Scientist: What is the target?

Colleague: An alpha/beta hydrolase fold protein from Rhodomicrobium, possibly just one domain of it. The site spans helices and loops, with several acidic side chains.

Scientist: The target sequence is: MTLELVRLPPAAPEKPVKLLFIHGICTGAWVWRQSFLPYFASLGYDVSALSLRGHGESEGRERVRSFGLRDFANDVEWAVKEIGGPVVIVGHSLGGGVVQNYVKRGGRAAGVVLMCAAPPHGLMRSSAELFIRNPTLFRELQRVLERGIRNANLDIIEDGLFAEPPSPQLRRLFFERMDDIAESASRQLYGFTPFAPLPWGMPKLMVIGCEKDEFVPPADVRLTAIYYGARSIIVKGGGHAIMMDSNWKDAAEPIAGWLAQEFRGASGSAA

The starting binder, a nanobody numbered sequentially along its chain, is: DVQLQASGGGSVQAGGSLRLSCVASQNVSRFKWVGWYRQVPGSQRERVALILDDKITYAGSVEGRFTISRDNAKNSIYLQMNNLKPEDSAVYYCRARLSISYWGQGTQVTVSS

Structure prediction before any mutation:
Amino acid sequence: MTLELVRLPPAAPEKPVKLLFIHGICTGAWVWRQSFLPYFASLGYDVSALSLRGHGESEGRERVRSFGLRDFANDVEWAVKEIGGPVVIVGHSLGGGVVQNYVKRGGRAAGVVLMCAAPPHGLMRSSAELFIRNPTLFRELQRVLERGIRNANLDIIEDGLFAEPPSPQLRRLFFERMDDIAESASRQLYGFTPFAPLPWGMPKLMVIGCEKDEFVPPADVRLTAIYYGARSIIVKGGGHAIMMDSNWKDAAEPIAGWLAQEFRGASGSAA
Amino acid sequence: DVQLQASGGGSVQAGGSLRLSCVASQNVSRFKWVGWYRQVPGSQRERVALILDDKITYAGSVEGRFTISRDNAKNSIYLQMNNLKPEDSAVYYCRARLSISYWGQGTQVTVSS
């Protein structure tokens, strides 16, 4: 299976780890191209963004509803091998669930960043909370699960994804490039069957979420951090699609700081 | 369950002014953001102005000529449109967000040469 892997070389003295970005539900590597990839490359990271099978320019689009976390974890393993060297993996939303499953299955990473990620306890708690707090958005998400994104009210989905309405150009880019839902993987992330590693099974870990995230609220981000014994960071004013939002640096800068703290090396040292 | 009632449209000569109003069924201070959009037939709706907290953003084509504001006492959102041009002719819609966003029904603005 041929997969899309978008790479940018470092644009500054090379850092001791490489970065791999894993997108969330209905999206692809393209969510990282305008903001995160250039930003981290400018700091000296070799950066890559994977489109999971059935997403972006990767093969398997007609089967995307049937692929599970195991299939996506294999895609991550392939990408890590293709990149080589020590890799820190950044997983967003569904992609965070995929990265957890990759690690559970024995996959190696120098570190992991879980950003607005499906929590290790699954999405049942957040789904129930959403039903109570925003039943209109909840109903629209059920329509996406059953009938795909093309049959959804995009204004309601937009409200769920972004803290502020996107520009017309961003809205067009986002919704025209969206893929059908990875239904089987999404069901697995509800957590009826464990998909995440044991609490001590993660490498160096950062947990980051967004204050105005409708799908993975701060409470679930904090519970993720508690489960892994990590600290959490909540981006004030941030929405679920933070990497595409105007305040994307409010997520990117804390990640860059954590990387610099945890992975000291060749940039200015003789170690 | 938010209702937004837009008004104040009409016909005006180029260089003239209009003030659009949008009355909300909820206290406007509770909205996460409020904005104005416009649409020419056959085109997509274009965001004209937005208030998010204390931050105001305008489309480049109207910056310096249009002013968005809100009045909590009147539960209203306004768009003051000065130095109007024929290109500003459109149906104007207010939009506001609580849990989800809601649209007003629109008000027609027509600017003659």

How do they meet?

Colleague: The binder's CDR3 lies against target Asn134, Thr136 and the stretch from Asp155 to Asp159. CDR1, CDR2 and the framework meet target Glu164 and Pro165, while CDR1 and CDR3 both reach Glu214. All structures and binding effects here are computed predictions, not experimental findings.

Scientist: Take the binder edits leucine 52 to glycine, arginine 95 to glutamine, serine 99 to threonine and serine 101 to aspartate. What happens?

Colleague: Predicted affinity falls sharply, and the binder has no reliable placement. In CDR3, Arg95 forms salt bridges with target Asp155, Glu158 and Asp159, and Ser101 hydrogen-bonds to Asp159. Removing a positive charge and adding a negative one there plausibly hurts, though glycine also gives up Leu52's packing on target Glu164.

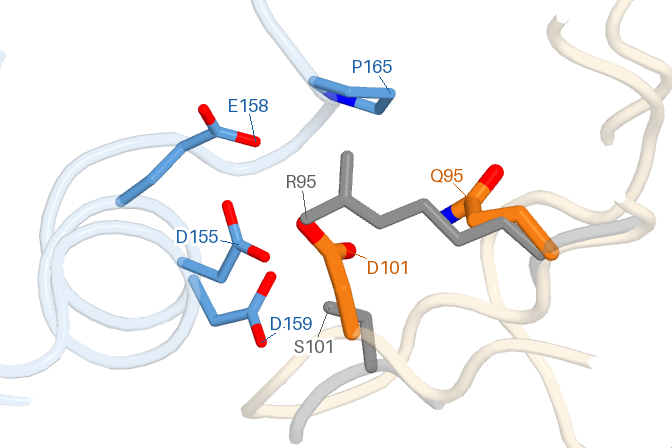
Serine 101 to aspartate and arginine 95 to glutamine near target Asp155, Glu158 and Asp159, with old side chains gray, new ones orange and target residues blue. Here and below, any dashes link polar atoms that lie close in one sampled model; a bond that most other predictions lack is treated as absent in the text.

Scientist: What about isoleucine 56 to glutamate with isoleucine 100 to threonine?

Colleague: That scores below the working design, still the starting nanobody, with an uncertain pose. Ile56 in CDR2 has no lasting contact, but Ile100 in CDR3 rests against target Thr136 and Ile156. Polar threonine may suit that nonpolar contact less well.

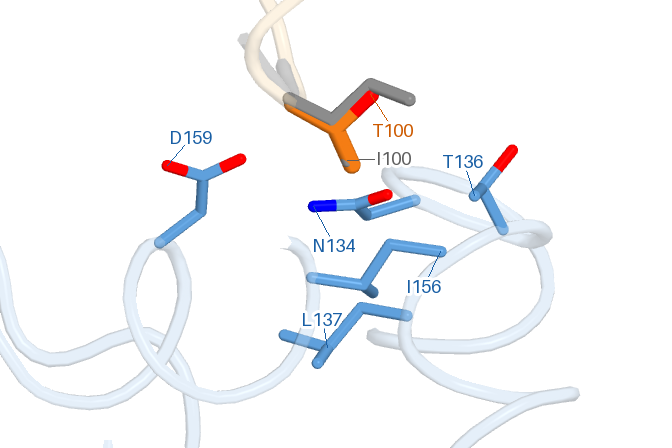
Isoleucine 100 to threonine near target Thr136 and Ile156.

Scientist: And leucine 50 to valine with serine 99 to tyrosine?

Colleague: Predicted binding is much weaker, and no clear pose emerges. Leu50 in CDR2 covers target Pro165, which shorter valine might not reach. Ser99 in CDR3 hydrogen-bonds through its backbone to target Asn134, and a bulky ring could displace that backbone.

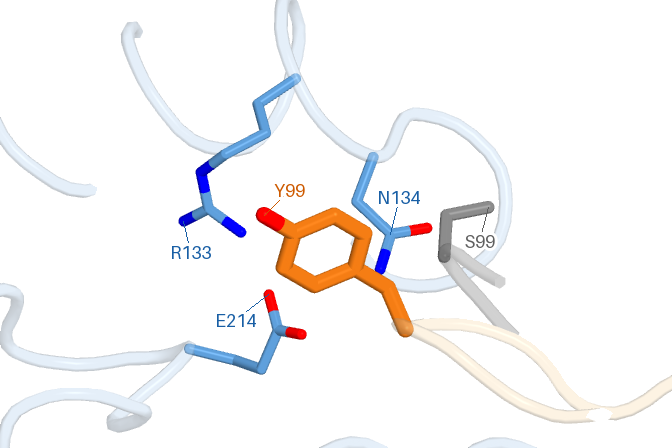
Serine 99 to tyrosine near target Arg133 and Asn134.

Scientist: How does lysine 55 to glycine with arginine 97 to lysine fare?

Colleague: It is predicted to destabilize the complex greatly, leaving the pose unresolved. Lys55 in CDR2 has no steady partner here. Arg97 in CDR3 lies against target Asp159, hydrogen-bonds to its backbone and forms a salt bridge with Glu214. Lysine keeps the charge but may not span both partners as arginine's broad guanidinium group does.

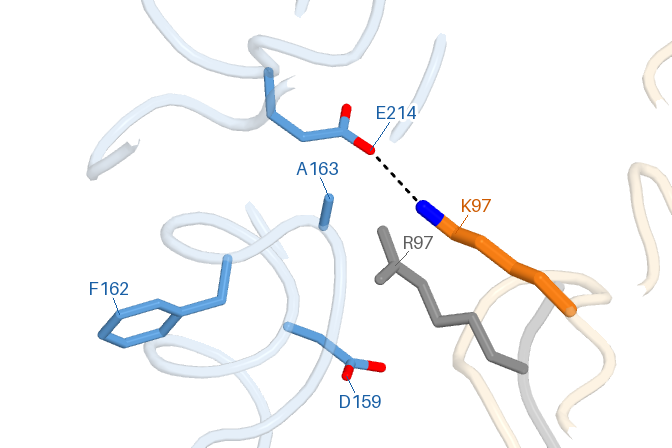
Arginine 97 to lysine near target Asp159 and Glu214.

Scientist: Suppose we make tryptophan 33 to phenylalanine and leucine 50 to glutamate.

Colleague: The design scores far below the working design and cannot be placed confidently. Trp33 in CDR1 and Leu50 both press against target Pro165. The edits shrink one nonpolar surface and put a charge on the other, close to acidic target Glu164, so either could be responsible.

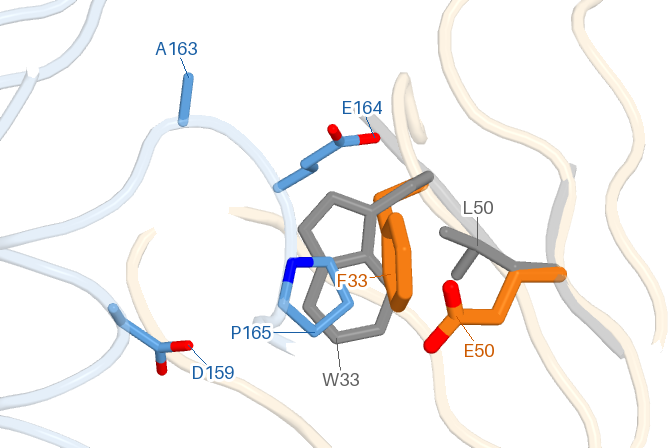
Tryptophan 33 to phenylalanine and leucine 50 to glutamate near target Glu164 and Pro165.

Scientist: What if arginine 97 to lysine accompanies isoleucine 100 to threonine?

Colleague: Predicted affinity falls steeply, with no dependable pose. Arg97's links to target Asp159 and Glu214 are at stake, as is Ile100's packing. The fall exceeds that of the earlier Thr100 design, which hints that Lys97 is costly, although the accompanying edits differ.

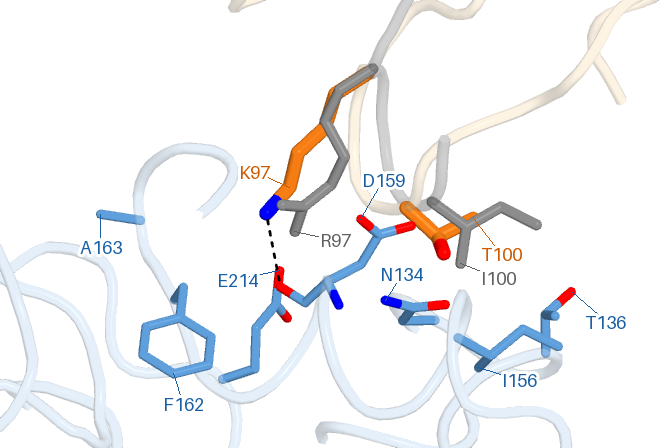
Arginine 97 to lysine and isoleucine 100 to threonine near target Thr136, Ile156, Asp159 and Glu214.

Scientist: Consider leucine 50 to glutamate, leucine 52 to phenylalanine, arginine 95 to alanine and serine 99 to glutamate.

Colleague: The combination is predicted to be very harmful, and its position is unclear. Alanine cannot make Arg95's salt bridges, and both leucines, which lie against target Glu164 and Pro165, are replaced. The added negative charges probably suit this acidic site poorly.

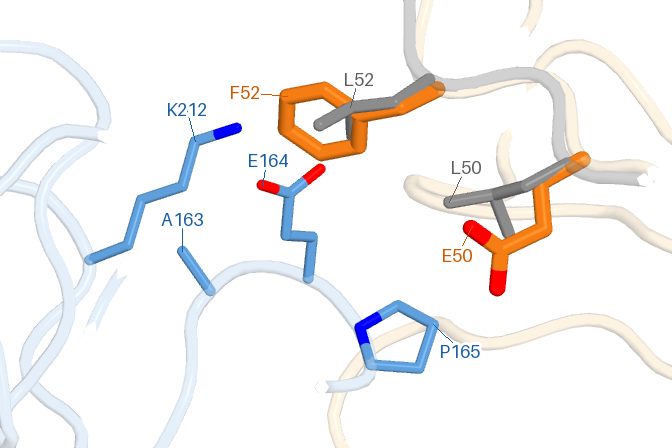
Leucine 52 to phenylalanine and leucine 50 to glutamate near target Glu164 and Pro165.

Scientist: What comes of lysine 32 to arginine with aspartate 53 to glycine?

Colleague: Predicted affinity rises, and this becomes the working design. In CDR1, Arg32 keeps lysine's salt bridge with target Glu214, despite sitting near the like charge of target Arg133. In CDR2, Asp53 only grazes target Lys212, and glycine makes no lasting contact. These contacts don't explain the gain.

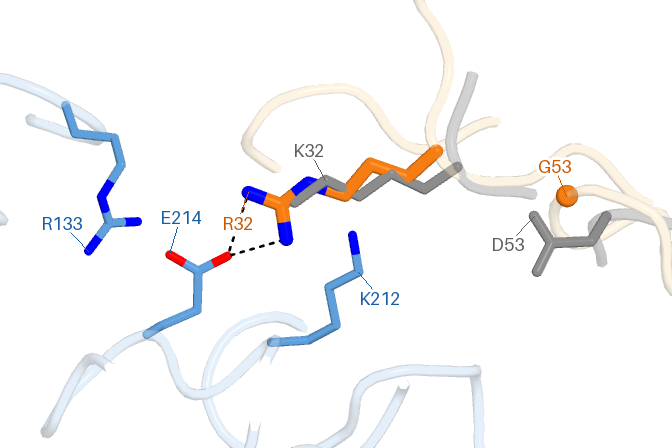
Lysine 32 to arginine and aspartate 53 to glycine near target Arg133, Lys212 and Glu214.

Scientist: From there, try arginine 32 to leucine, leucine 52 to threonine, arginine 95 to alanine and serine 99 to alanine.

Colleague: Predicted binding is far weaker, with no settled pose. Arg32 pairs with target Glu214, and Arg95 now with Glu158 and Asp159. Neutral replacements cannot form those salt bridges, a likely cost, though the other edits may contribute.

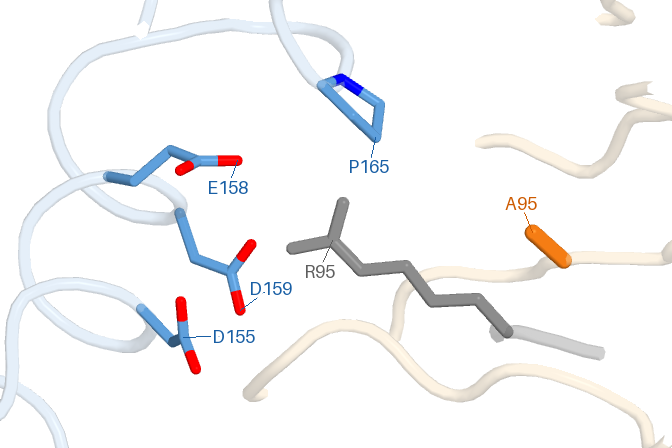
Arginine 95 to alanine near target Asp155, Glu158 and Asp159.

Scientist: How about valine 34 to methionine with serine 99 to threonine?

Colleague: That scores well below the working design, and the pose is doubtful. Val34 in CDR1 has no steady target contact, and Ser99 binds target Asn134 through backbone atoms that threonine shares. The contacts offer no clear reason for so large a fall.

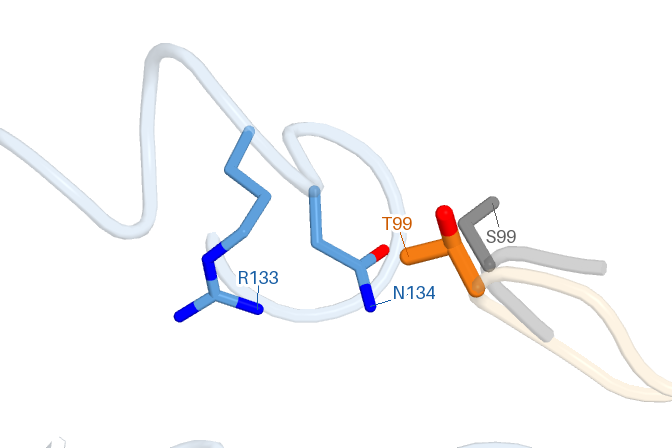
Serine 99 to threonine near target Arg133 and Asn134.

Scientist: And leucine 52 to alanine with serine 99 to threonine?

Colleague: This pair is predicted to stabilize the complex, and both edits are carried forward. Ala52 still touches target Glu164, and Thr99 keeps the backbone hydrogen bond to Asn134. So threonine can fit here, though the unchanged contacts don't reveal which edit helps.

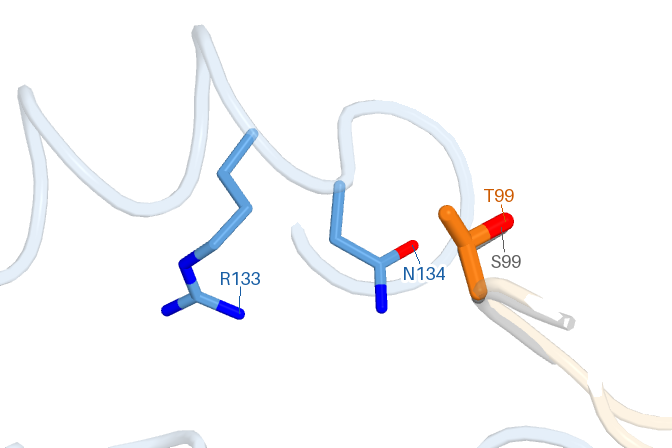
Serine 99 to threonine beside target Arg133 and Asn134.

Scientist: What do arginine 97 to asparagine and isoleucine 100 to leucine do?

Colleague: Predicted affinity falls a long way, and the pose becomes unreliable. Asparagine is neutral and probably too short to link target Asp159 and Glu214 as Arg97 does. Leucine stays nonpolar but branches differently from Ile100, which may alter the fit against target Thr136 and Ile156.

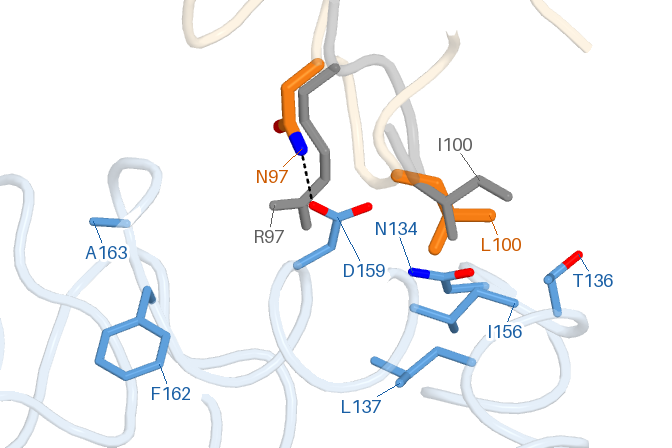
Isoleucine 100 to leucine and arginine 97 to asparagine near target Thr136, Ile156 and Asp159.

Scientist: Take leucine 50 to tryptophan with serine 101 to tyrosine.

Colleague: They are predicted to be strongly harmful, with no trustworthy placement. Leu50 fits against target Pro165, and little Ser101 hydrogen-bonds to Asp159 with both backbone and side chain. Large rings could crowd either spot.

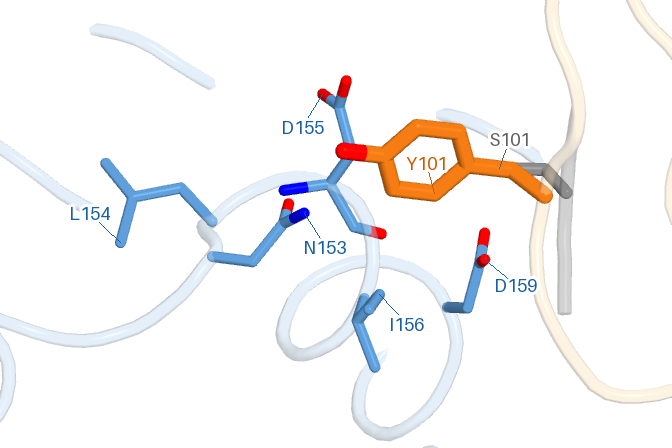
Serine 101 to tyrosine near target Asp155, Ile156 and Asp159.

Scientist: What about arginine 32 to lysine, arginine 95 to histidine, isoleucine 100 to valine and serine 101 to tyrosine?

Colleague: The design scores far below the working design, with its pose undetermined. Lys32 already pairs with target Glu214 in the starting nanobody, and valine only trims Ile100. Likelier causes are histidine, shorter than Arg95 and mostly neutral beside target Glu158 and Asp159, and tyrosine's bulk where Ser101 meets Asp159.

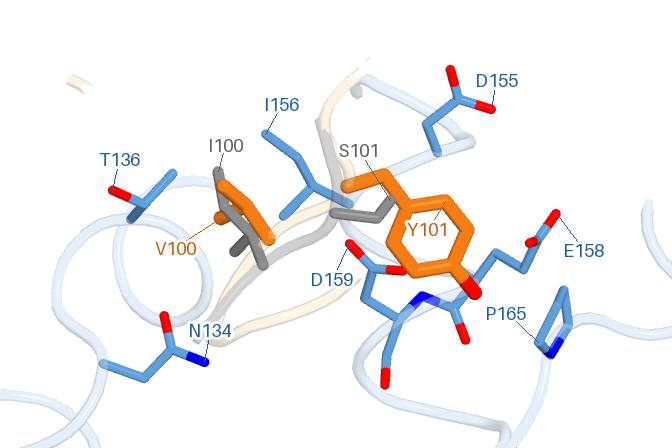
Serine 101 to tyrosine and isoleucine 100 to valine near target Thr136, Ile156 and Asp159.

Scientist: And arginine 30 to serine, valine 34 to methionine, isoleucine 56 to leucine and isoleucine 100 to valine?

Colleague: Predicted binding is stronger, so all four join the working design. Positions 30, 34 and 56 have no steady target contact before or after. Val100 keeps target Thr136 but loses Ile156, while binder Trp33 takes over from Ala52 in packing against target Glu164. That shift might help, but no single edit can be credited. Met34 and Thr99 now coexist despite their earlier poor showing, so context seems to matter.

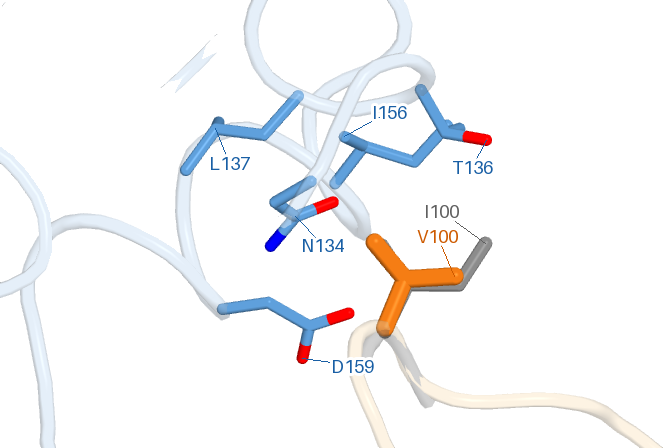
Isoleucine 100 to valine near target Thr136 and Ile156.

Scientist: How do arginine 97 to threonine and serine 101 to asparagine fare?

Colleague: They are predicted to destabilize the complex severely, leaving no clear pose. Both original residues hydrogen-bond to target Asp159. Threonine lacks the length and charge for Arg97's bridge to Glu214, and asparagine may misalign the bonds serine makes.

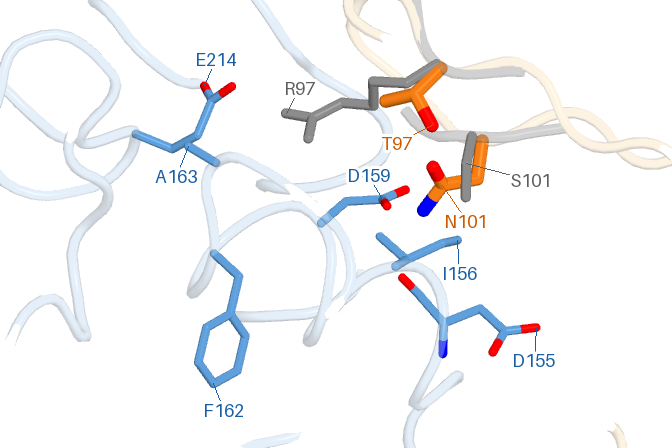
Arginine 97 to threonine and serine 101 to asparagine near target Asp159 and Glu214.

Scientist: Consider alanine 52 to arginine, lysine 55 to isoleucine, arginine 97 to lysine and threonine 99 to leucine.

Colleague: Predicted affinity falls heavily, and the placement is uncertain. Ala52 only brushes target Glu164, but Lys55 now forms a salt bridge with it, which isoleucine cannot. Lys97 again puts the links to target Asp159 and Glu214 at risk, and leucine may disturb Thr99's backbone bond to Asn134.

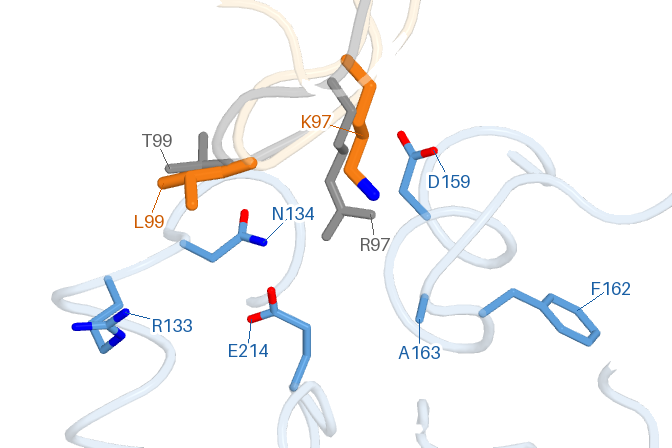
Arginine 97 to lysine and threonine 99 to leucine near target Asn134, Asp159 and Glu214.

Scientist: Which design is best overall?

Colleague: The one carrying Ser30, Arg32, Met34, Ala52, Gly53, Leu56, Thr99 and Val100. Its predicted binding is far stronger than the starting nanobody's, and its interface is modelled confidently.

Its sequence is: DVQLQASGGGSVQAGGSLRLSCVASQNVSSFRWMGWYRQVPGSQRERVALIAGDKLTYAGSVEGRFTISRDNAKNSIYLQMNNLKPEDSAVYYCRARLTVSYWGQGTQVTVSS

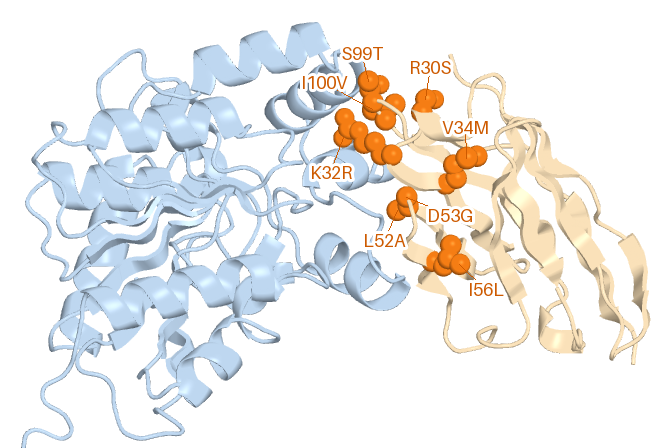
The final complex, with the target pale blue, the binder pale orange and side chains that differ from the start as orange spheres.

Scientist: So what does this target want from a binder?

Colleague: The predictions favor positive side chains facing its acids: binder Arg95 at Glu158 and Asp159, Arg97 between Asp159 and Glu214, Arg32 at Glu214, and Lys55 at Glu164. Binder Ser101 and framework Trp103 add hydrogen bonds to target Asp159 and Asp155.

They also favor Trp33 and Leu50 covering target Glu164 and Pro165, with the binder's framework Arg47 hydrogen-bonding to Pro165's backbone and Glu46 against Pro168. Binder position 99 suits serine or threonine, its backbone bonded to target Asn134, and position 100 suits valine or isoleucine against Thr136.

They disfavor added negative charge near the acids, bulky rings at binder positions 50, 99 and 101, and replacing Arg95 or Arg97, even with lysine at 97. Since every edit comes with others, these preferences remain inferences.